The binder covers a mostly helical surface of a putative methylated DNA-protein cysteine methyltransferase from Pseudomonadota. Aromatic and leucine side chains share this patch with an arginine, a histidine and two aspartates.

Target sequence: MSSSSLYSHIWSIVQQIPVGNVASYGQIARLAGLPRQARLVGYALHHLPPDSDVPWFRVLNAQGKISFPLDSDLYLWQKQLLEAEGVIFWQGKVDLQQFGWQVTTLAINPFEA

Starting antibody Fv: VH: QVQLVQSGAEVKKPGASVKVSCKGSGYAFDFLGMHWVRQAPGQRLEWIGEIIPRKNKQKYNQKFKGRVTLTVDISASTAYMELSSLRSEDTAVYYCARPIPPTTPQGRLIWGQGTLVTVSS VL: DVVMTQSPLSLPVTPGEPASISCRSSQSVETFFGYTFLNWYLQKPGQSPQLLIYGVSNRESGVPDRFSGSGSGTDFTLKISRVEAEDVGVYYCMQIDGSRWTFGQGTKVEIK

In silico complex, binder last:
Amino acid sequence: MSSSSLYSHIWSIVQQIPVGNVASYGQIARLAGLPRQARLVGYALHHLPPDSDVPWFRVLNAQGKISFPLDSDLYLWQKQLLEAEGVIFWQGKVDLQQFGWQVTTLAINPFEA
Amino acid sequence: QVQLVQSGAEVKKPGASVKVSCKGSGYAFDFLGMHWVRQAPGQRLEWIGEIIPRKNKQKYNQKFKGRVTLTVDISASTAYMELSSLRSEDTAVYYCARPIPPTTPQGRLIWGQGTLVTVSS
Amino acid sequence: DVVMTQSPLSLPVTPGEPASISCRSSQSVETFFGYTFLNWYLQKPGQSPQLLIYGVSNRESGVPDRFSGSGSGTDFTLKISRVEAEDVGVYYCMQIDGSRWTFGQGTKVEIK
Repeated sequence: MSSSSLYSHIWSIVQQIPVGNVASYGQIARLAGLPRQARLVGYALHHLPPDSDVPWFRVLNAQGKISFPLDSDLYLWQKQLLEAEGVIFWQGKVDLQQFGWQVTTLAINPFEA
Repeated sequence: QVQLVQSGAEVKKPGASVKVSCKGSGYAFDFLGMHWVRQAPGQRLEWIGEIIPRKNKQKYNQKFKGRVTLTVDISASTAYMELSSLRSEDTAVYYCARPIPPTTPQGRLIWGQGTLVTVSS
Repeated sequence: DVVMTQSPLSLPVTPGEPASISCRSSQSVETFFGYTFLNWYLQKPGQSPQLLIYGVSNRESGVPDRFSGSGSGTDFTLKISRVEAEDVGVYYCMQIDGSRWTFGQGTKVEIK
């Protein structure tokens, strides 16, 4: 019950990542008011309902890397979705300075309405 | 709507080779791995290997390494599995399979209809 | 290499009675962020395998609620609360280990 509403909160924040931008699991956790809960963000994204339009693929680890094993099915799929949005991988990493979501430029804290 | 359509049944003699095709449709063929699985009569499903079309990179079950070759023709959206030096125990239904193009990262699969390969003396 | 072991291998049931299928992995099944890549498939006679359960316990769309999955680590279970005639076929557990797929031997469910 409470984990279900917690997932929805995380999903609503991930929904706000713009096309062509990425965020780390840690960044999403901090925006959700759950600092140090980066693994919970990953768990919530793996529990998205089928046919969800939440852009789970825009979330990377703190090094700008995809967390799935190299060349696994989900690795390839996430990489393709990001490249289709113009995100560039260099030696398996995305430059978070260039492609990182810049929440402070336009956002009001999304969980405070 | 994603579909995988395989070539028709084959009858082969021992020592021959067989090449099964799997044509994909409905999404970006070249980005996802295409997996191959077989099932001999009364036996388990057995993973043969995977090809990643864009990278032309193959991974094989060690049991089949040296006898199986996976290839793709990206322009035709078609993957191929070739098995050489056929024996009677290679009689099986051969399937291609790949992840459903996901909106979510849950690792669900679609399967081709299967191709019966019969190896008889 | 990971080995997936199912029991029983043959399961004759009377319609309306429950069925339970065990799947054991030789190594802990890989998880990503607590999500376990363990699926159950049903292969009905003459058909390709169809997905029933993904991620241990999540029913695929259109799968009746008489099917349920549970387990963790190395031990997983598929239960059918009341077997129906259309449930006959071979049930497989399958796990994803990085880039490799490993299937159990299959459990043939049939009406006696």

Every structure and binding effect here is computed, and none is measured. Binder residues are marked HC (heavy chain) or LC (light chain), and unmarked residues belong to the target. Numbering is sequential along each chain.

Each mutant is compared with the parent, the best design so far, which changes only when mutations are kept.

## Mutant 1

Problem: How does LC Phe32Glu + LC Phe37Tyr change affinity?

Solution: It is predicted to raise it, and both mutations are kept. LC Phe32 lies against Phe68 and Pro69, whereas the glutamate hydrogen-bonds to Arg39 through its backbone. LC Tyr37 retains the contact with Leu74 and adds a hydrogen bond to His46. This comparison cannot divide the credit.

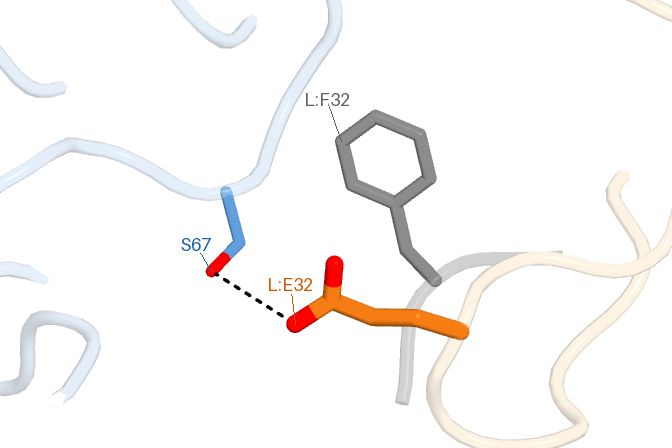
LC Phe32Glu near target Ser67, with the old binder laid onto the new pose, the old side chain gray, the new orange and the target blue. Only one of the repeated predictions is pictured each time, with dashes for its possible hydrogen bonds; the discussion ignores those that don't recur across predictions.

## Mutant 2

Problem: Is HC Phe31Ile + LC Phe33Tyr harmful or helpful?

Solution: Helpful, by prediction, so both carry forward. HC Ile31 adds Leu76 to the existing contacts with Trp77 and Gln80. LC Tyr33 stays against Tyr25 and Ser67 but exchanges Arg39 and Gly42 for Ala38 and Asn61, a partly polar setting that may suit its hydroxyl. Either mutation could be responsible.

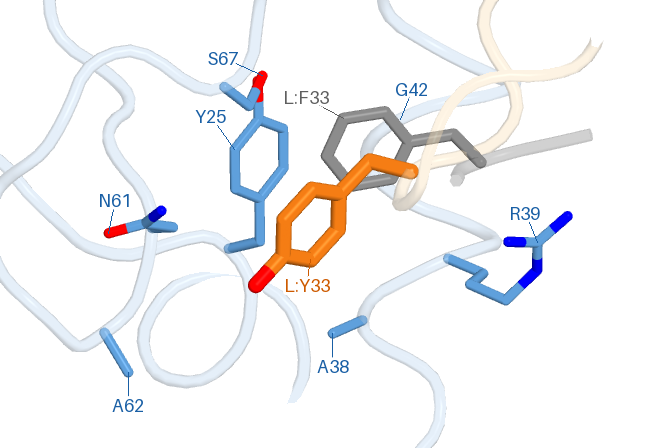
LC Phe33Tyr among target Tyr25, Ala38, Arg39, Asn61 and Ser67.

## Mutant 3

Problem: Does the HC Arg54His mutant bind more tightly or more loosely than the parent?

Solution: Neither; predicted affinity is about the same, and the parent stays. Arginine hydrogen-bonds to Gln80, while histidine only grazes Leu76. That bond seems to be worth little.

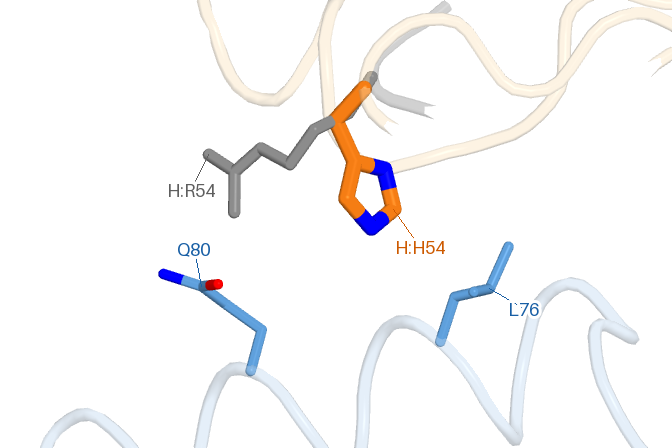
HC Arg54His beside target Leu76 and Gln80.

## Mutant 4

Problem: What happens to binding with HC Thr104Phe?

Solution: Predicted binding deteriorates sharply. The threonine, in CDR-H3, rests on Leu48 and Pro50. Phenylalanine reaches Leu45, His46, Leu48 and Trp56, but the salt bridge from HC Lys55 to Asp71 disappears. The bulky ring may gain its contacts by shifting the rest of the interface.

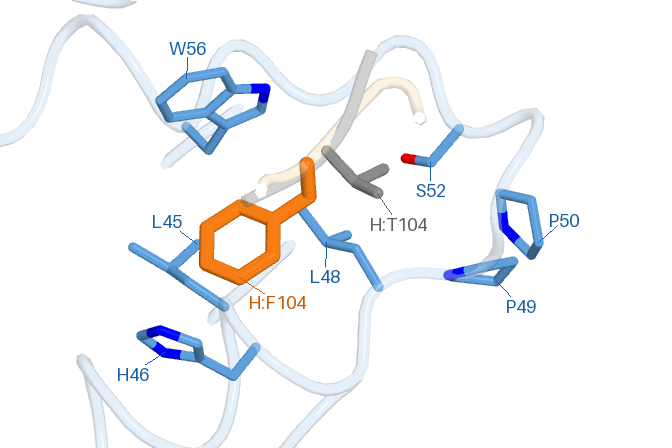
HC Thr104Phe among target Leu45, His46, Leu48, Pro50 and Trp56.

## Mutant 5

Problem: Is the binder improved by HC Ile31Leu + LC Glu30Lys?

Solution: It appears not; modelled binding worsens. HC Leu31 loses the contact with Leu76. LC Lys30 still hydrogen-bonds to Tyr43 but forfeits the salt bridge with Arg39. Reversing a charge near arginine is a plausible cost, though the lost packing may also matter.

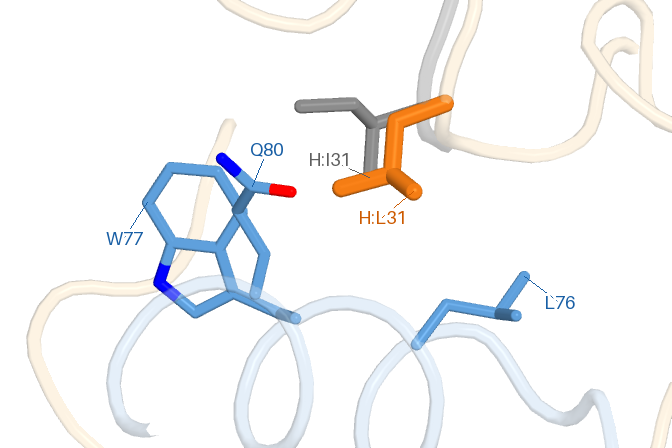
HC Ile31Leu beside target Leu76, Trp77 and Gln80.

## Mutant 6

Problem: Is HC Thr103Ile + LC Gly34Glu bad news for binding?

Solution: Yes, predicted binding suffers badly. HC Thr103 hydrogen-bonds to the Pro50 backbone and, through its own backbone, to Trp56. Isoleucine makes neither bond and leans on Trp77, while HC Pro102 loses its hold on Leu74 and Trp77. LC Glu34 forms a salt bridge with Arg39, which glycine hardly reaches. The disturbed CDR-H3 is a likely cause, but neither mutation is tested alone.

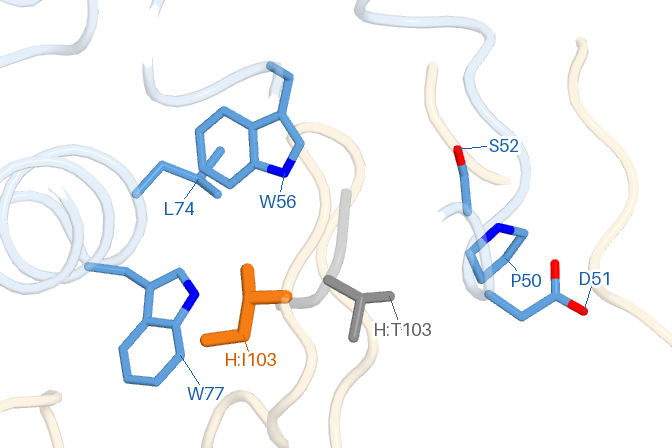
HC Thr103Ile among target Pro50, Trp56, Leu74 and Trp77.

## Mutant 7

Problem: How does HC Lys57Tyr change affinity?

Solution: Predicted affinity hardly moves, so the parent stands. A salt bridge with Asp71 gives way to a glancing contact. HC Lys55 also pairs with Asp71, perhaps making a second positive charge dispensable.

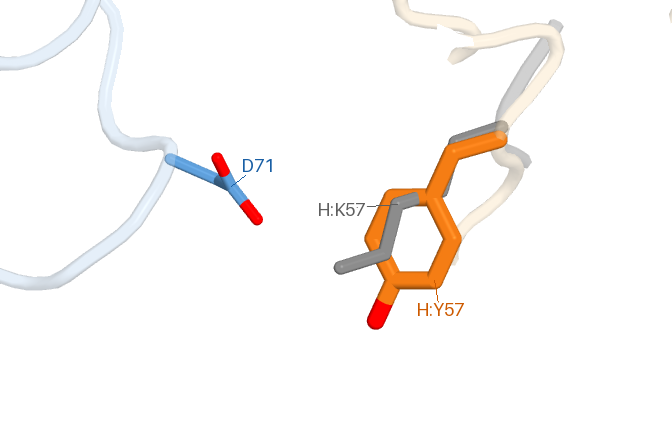
HC Lys57Tyr beside target Asp71.

## Mutant 8

Problem: Is LC Gly34Asp + LC Tyr35Phe harmful or helpful?

Solution: Harmful, according to the prediction. LC Asp34 gains a salt bridge with Arg39, and LC Phe35 retains most of the ring's packing but loses the hydrogen bond to Tyr25. The bond from LC Glu30 to Tyr43 also goes. Both mutants with an acid replacing LC Gly34 fare worse, hinting that glycine suits this loop, although each carries a second mutation.

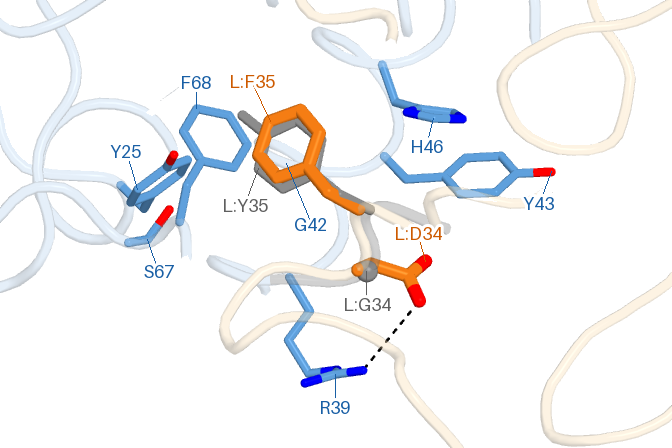
LC Gly34Asp + LC Tyr35Phe among target Tyr25, Arg39, Tyr43, His46 and Phe68.

## Mutant 9

Problem: Relative to the parent, is HC Leu32Phe a tighter or a looser binder?

Solution: Looser, as modelled. Leucine fits against both Asp73 and Trp77. Phenylalanine meets only Trp77, which HC Ala28 no longer touches. The flat, larger ring probably fits this space less well.

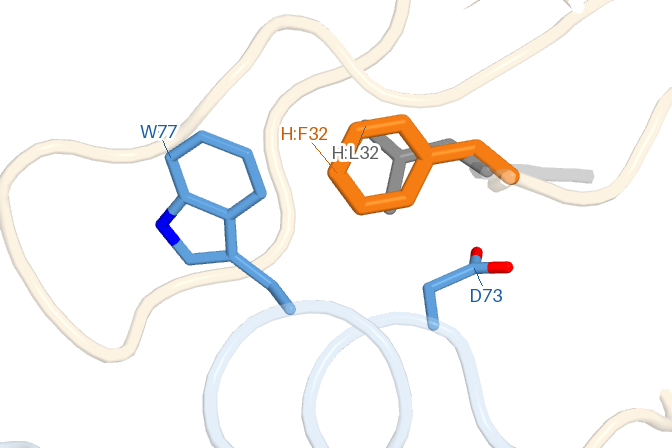
HC Leu32Phe beside target Asp73 and Trp77.

## Mutant 10

Problem: What happens when the binder carries HC Pro105Leu + LC Asn58Leu?

Solution: Binding is predicted to deteriorate. HC Pro105 sits on Leu45 and Trp56, and its replacement meets His46, Trp56 and Phe68. LC Leu58 makes a new contact with His47. However, HC Pro102 lets go of Leu74 and Trp77. Removing a rigid proline may reshape CDR-H3, though the two mutations cannot be separated.

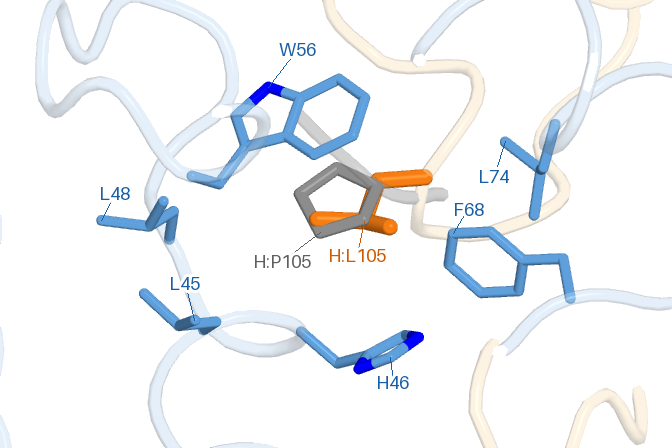
HC Pro105Leu among target Leu45, His46, Trp56 and Phe68.

## Mutant 11

Problem: Is the binder improved by HC Leu32Lys + LC Gly55Tyr?

Solution: It appears not; predicted binding is far worse. In the parent, HC Leu32 touches Asp73 and Trp77, and LC Gly55 brushes His46. The mutant cannot be placed reliably on the target, so contacts offer no explanation. A buried lysine or a crowded tyrosine is conceivable.

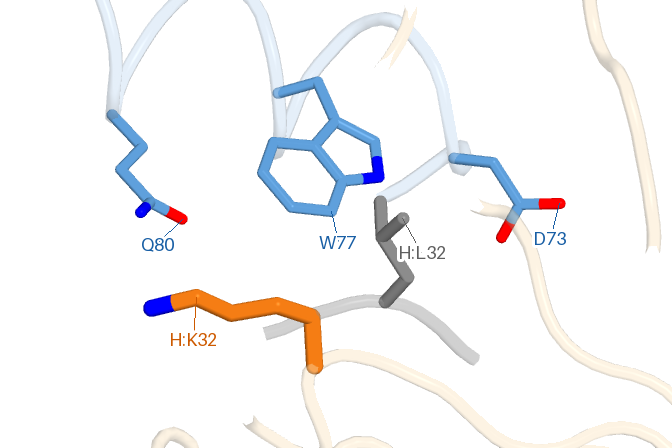
HC Leu32Lys with target Asp73, Trp77 and Gln80.

## Mutant 12

Problem: Does HC Leu109Tyr spell trouble for binding?

Solution: No, predicted binding rises, and this mutant becomes the parent. Leucine has no lasting contact with the target, whereas tyrosine hydrogen-bonds to Asp73. Its longer reach and hydroxyl plausibly suit the carboxylate. HC Gln106 also gains a hydrogen bond to His46.

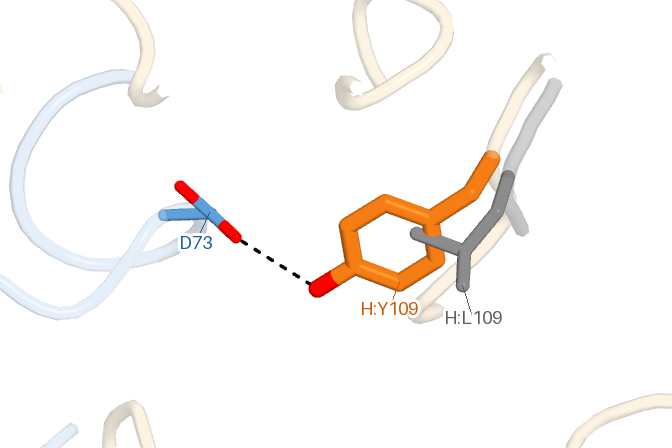
HC Leu109Tyr beside target Asp73.

## Mutant 13

Problem: How does the reversion LC Tyr37Phe change affinity?

Solution: It raises predicted affinity and is kept. In this parent the tyrosine contacts only Leu74, without its earlier bond to His46. Phenylalanine nestles against His46, Phe68 and Leu74, suggesting that this largely nonpolar spot favors a ring without a hydroxyl.

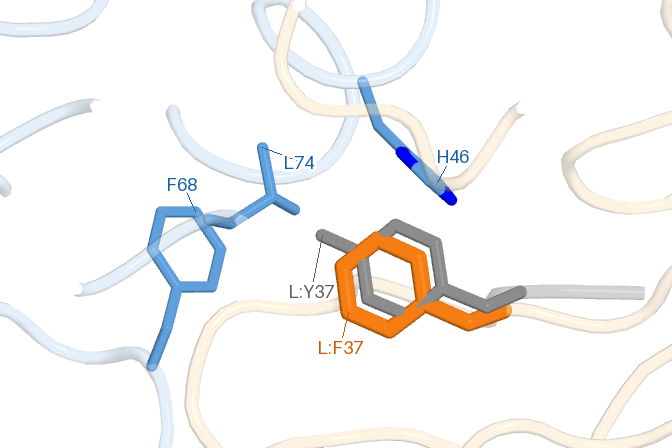
LC Tyr37Phe among target His46, Phe68 and Leu74.

## Mutant 14

Problem: Is HC Arg54Gly + LC Tyr35Met harmful or helpful?

Solution: Neither, by prediction, and the parent remains. HC Gly54 gives up only a faint contact with Gln80. LC Met35 loses Tyr25, hydrogen bond included, but retains Gly42, His46 and Phe68 and adds Leu45. Nonpolar packing may be enough here.

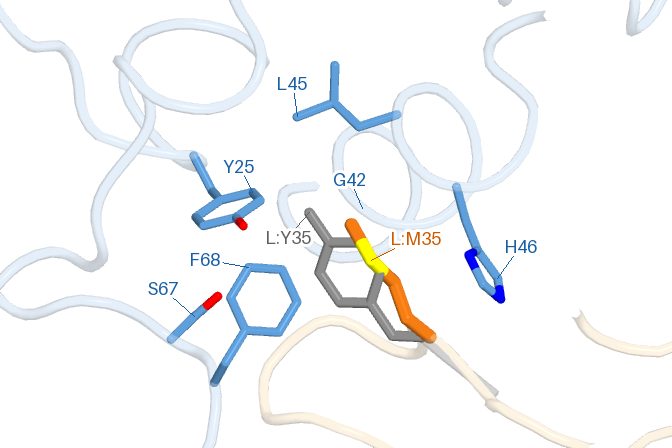
LC Tyr35Met among target Tyr25, Gly42, Leu45, His46 and Phe68.

## Mutant 15

Problem: Does LC Glu32Tyr make the binder tighter or looser?

Solution: Much looser, as computed. The backbone hydrogen bond to Arg39 gives way to packing against Phe68 and Pro69, as with the original phenylalanine. Elsewhere, HC Gly33 loses its bond to Asp73, and HC Gln106 loses one to His46. An aromatic ring here may draw the binder into a poorer pose.

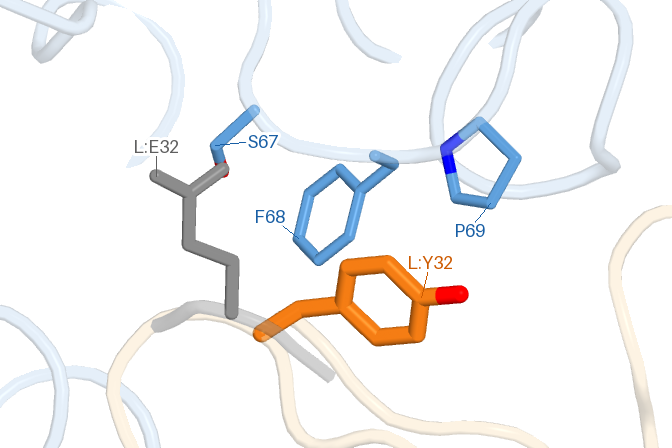
LC Glu32Tyr near target Ser67, Phe68 and Pro69, with the old binder laid onto the new pose.

## Mutant 16

Problem: What happens to binding with HC Gly107Leu?

Solution: Predicted binding improves, and the mutation carries forward. Glycine makes no consistent contact, while leucine settles against Leu74. It probably buries more nonpolar surface without disturbing its neighbors.

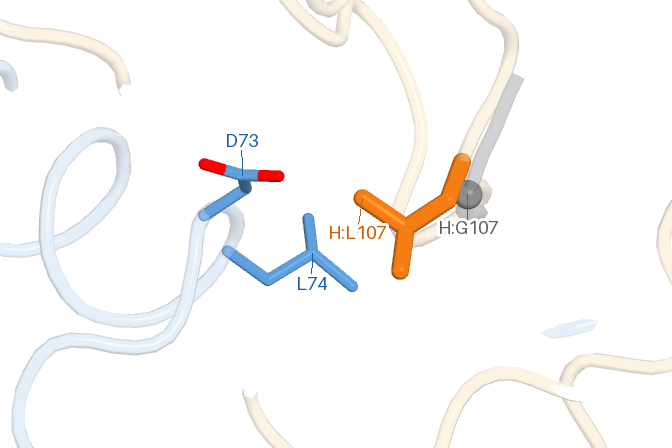
HC Gly107Leu beside target Asp73 and Leu74.

## Mutant 17

Problem: Is the binder improved by HC Lys57Arg + LC Glu30Asp?

Solution: It appears not; predicted binding stays about level, and the parent is retained. HC Arg57 preserves the salt bridge with Asp71. The shorter LC Asp30 loses both the Arg39 salt bridge and the Tyr43 hydrogen bond, so these may contribute less than their appearance suggests.

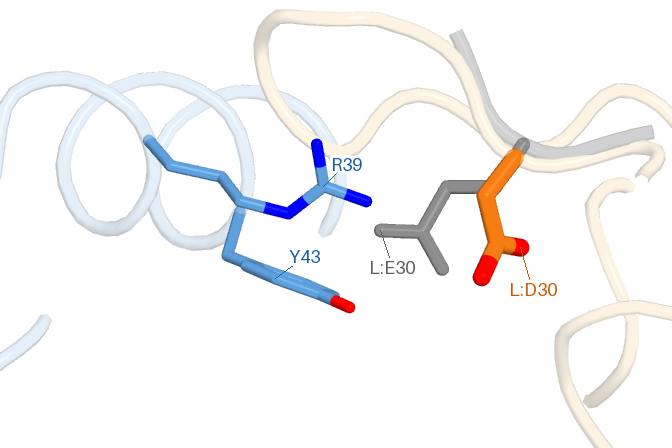
LC Glu30Asp beside target Arg39 and Tyr43.

## What the target favors

Mutant 16 ranks best overall: VH: QVQLVQSGAEVKKPGASVKVSCKGSGYAFDILGMHWVRQAPGQRLEWIGEIIPRKNKQKYNQKFKGRVTLTVDISASTAYMELSSLRSEDTAVYYCARPIPPTTPQLRYIWGQGTLVTVSS VL: DVVMTQSPLSLPVTPGEPASISCRSSQSVETEYGYTFLNWYLQKPGQSPQLLIYGVSNRESGVPDRFSGSGSGTDFTLKISRVEAEDVGVYYCMQIDGSRWTFGQGTKVEIK

It carries HC Phe31Ile + HC Gly107Leu + HC Leu109Tyr + LC Phe32Glu + LC Phe33Tyr and is predicted to bind far better than the start, with a confidently modelled interface.

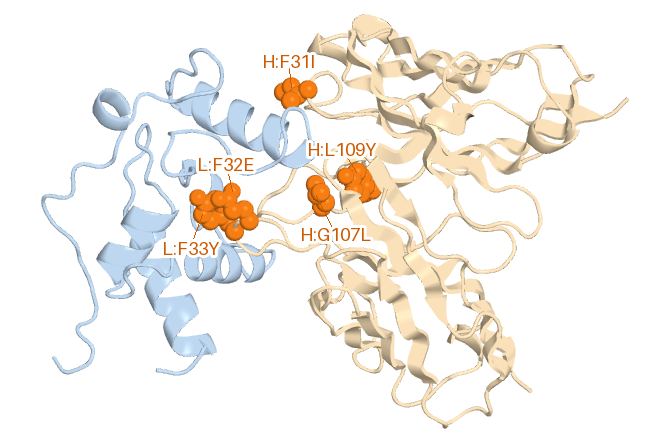
The final complex, with the target pale blue, the binder pale orange and side chains that differ from the start as orange spheres.

The predictions favor close packing around Leu74 and Trp77, with hydrogen bonds to Asp73. Single mutations support nonpolar HC Leu107 and LC Phe37 against Leu74, aliphatic HC Leu32 against Trp77, and the hydrogen-bond donor HC Tyr109 at Asp73. CDR-H3 does best with compact HC Thr104 and, judging from paired mutations, polar HC Thr103 and rigid HC Pro105. HC Ile31 and LC Tyr33 are supported only as a pair.

In CDR-L1, the predictions favor LC Glu32 over an aromatic ring and, less certainly, an acid at LC position 30 and glycine at LC position 34. HC positions 54 and 57 tolerate the changes tried. Avoid large rings at HC positions 32 and 104 and at LC position 32, and be wary of any new contact that costs the heavy chain its hold on Asp73, Leu74 or Trp77.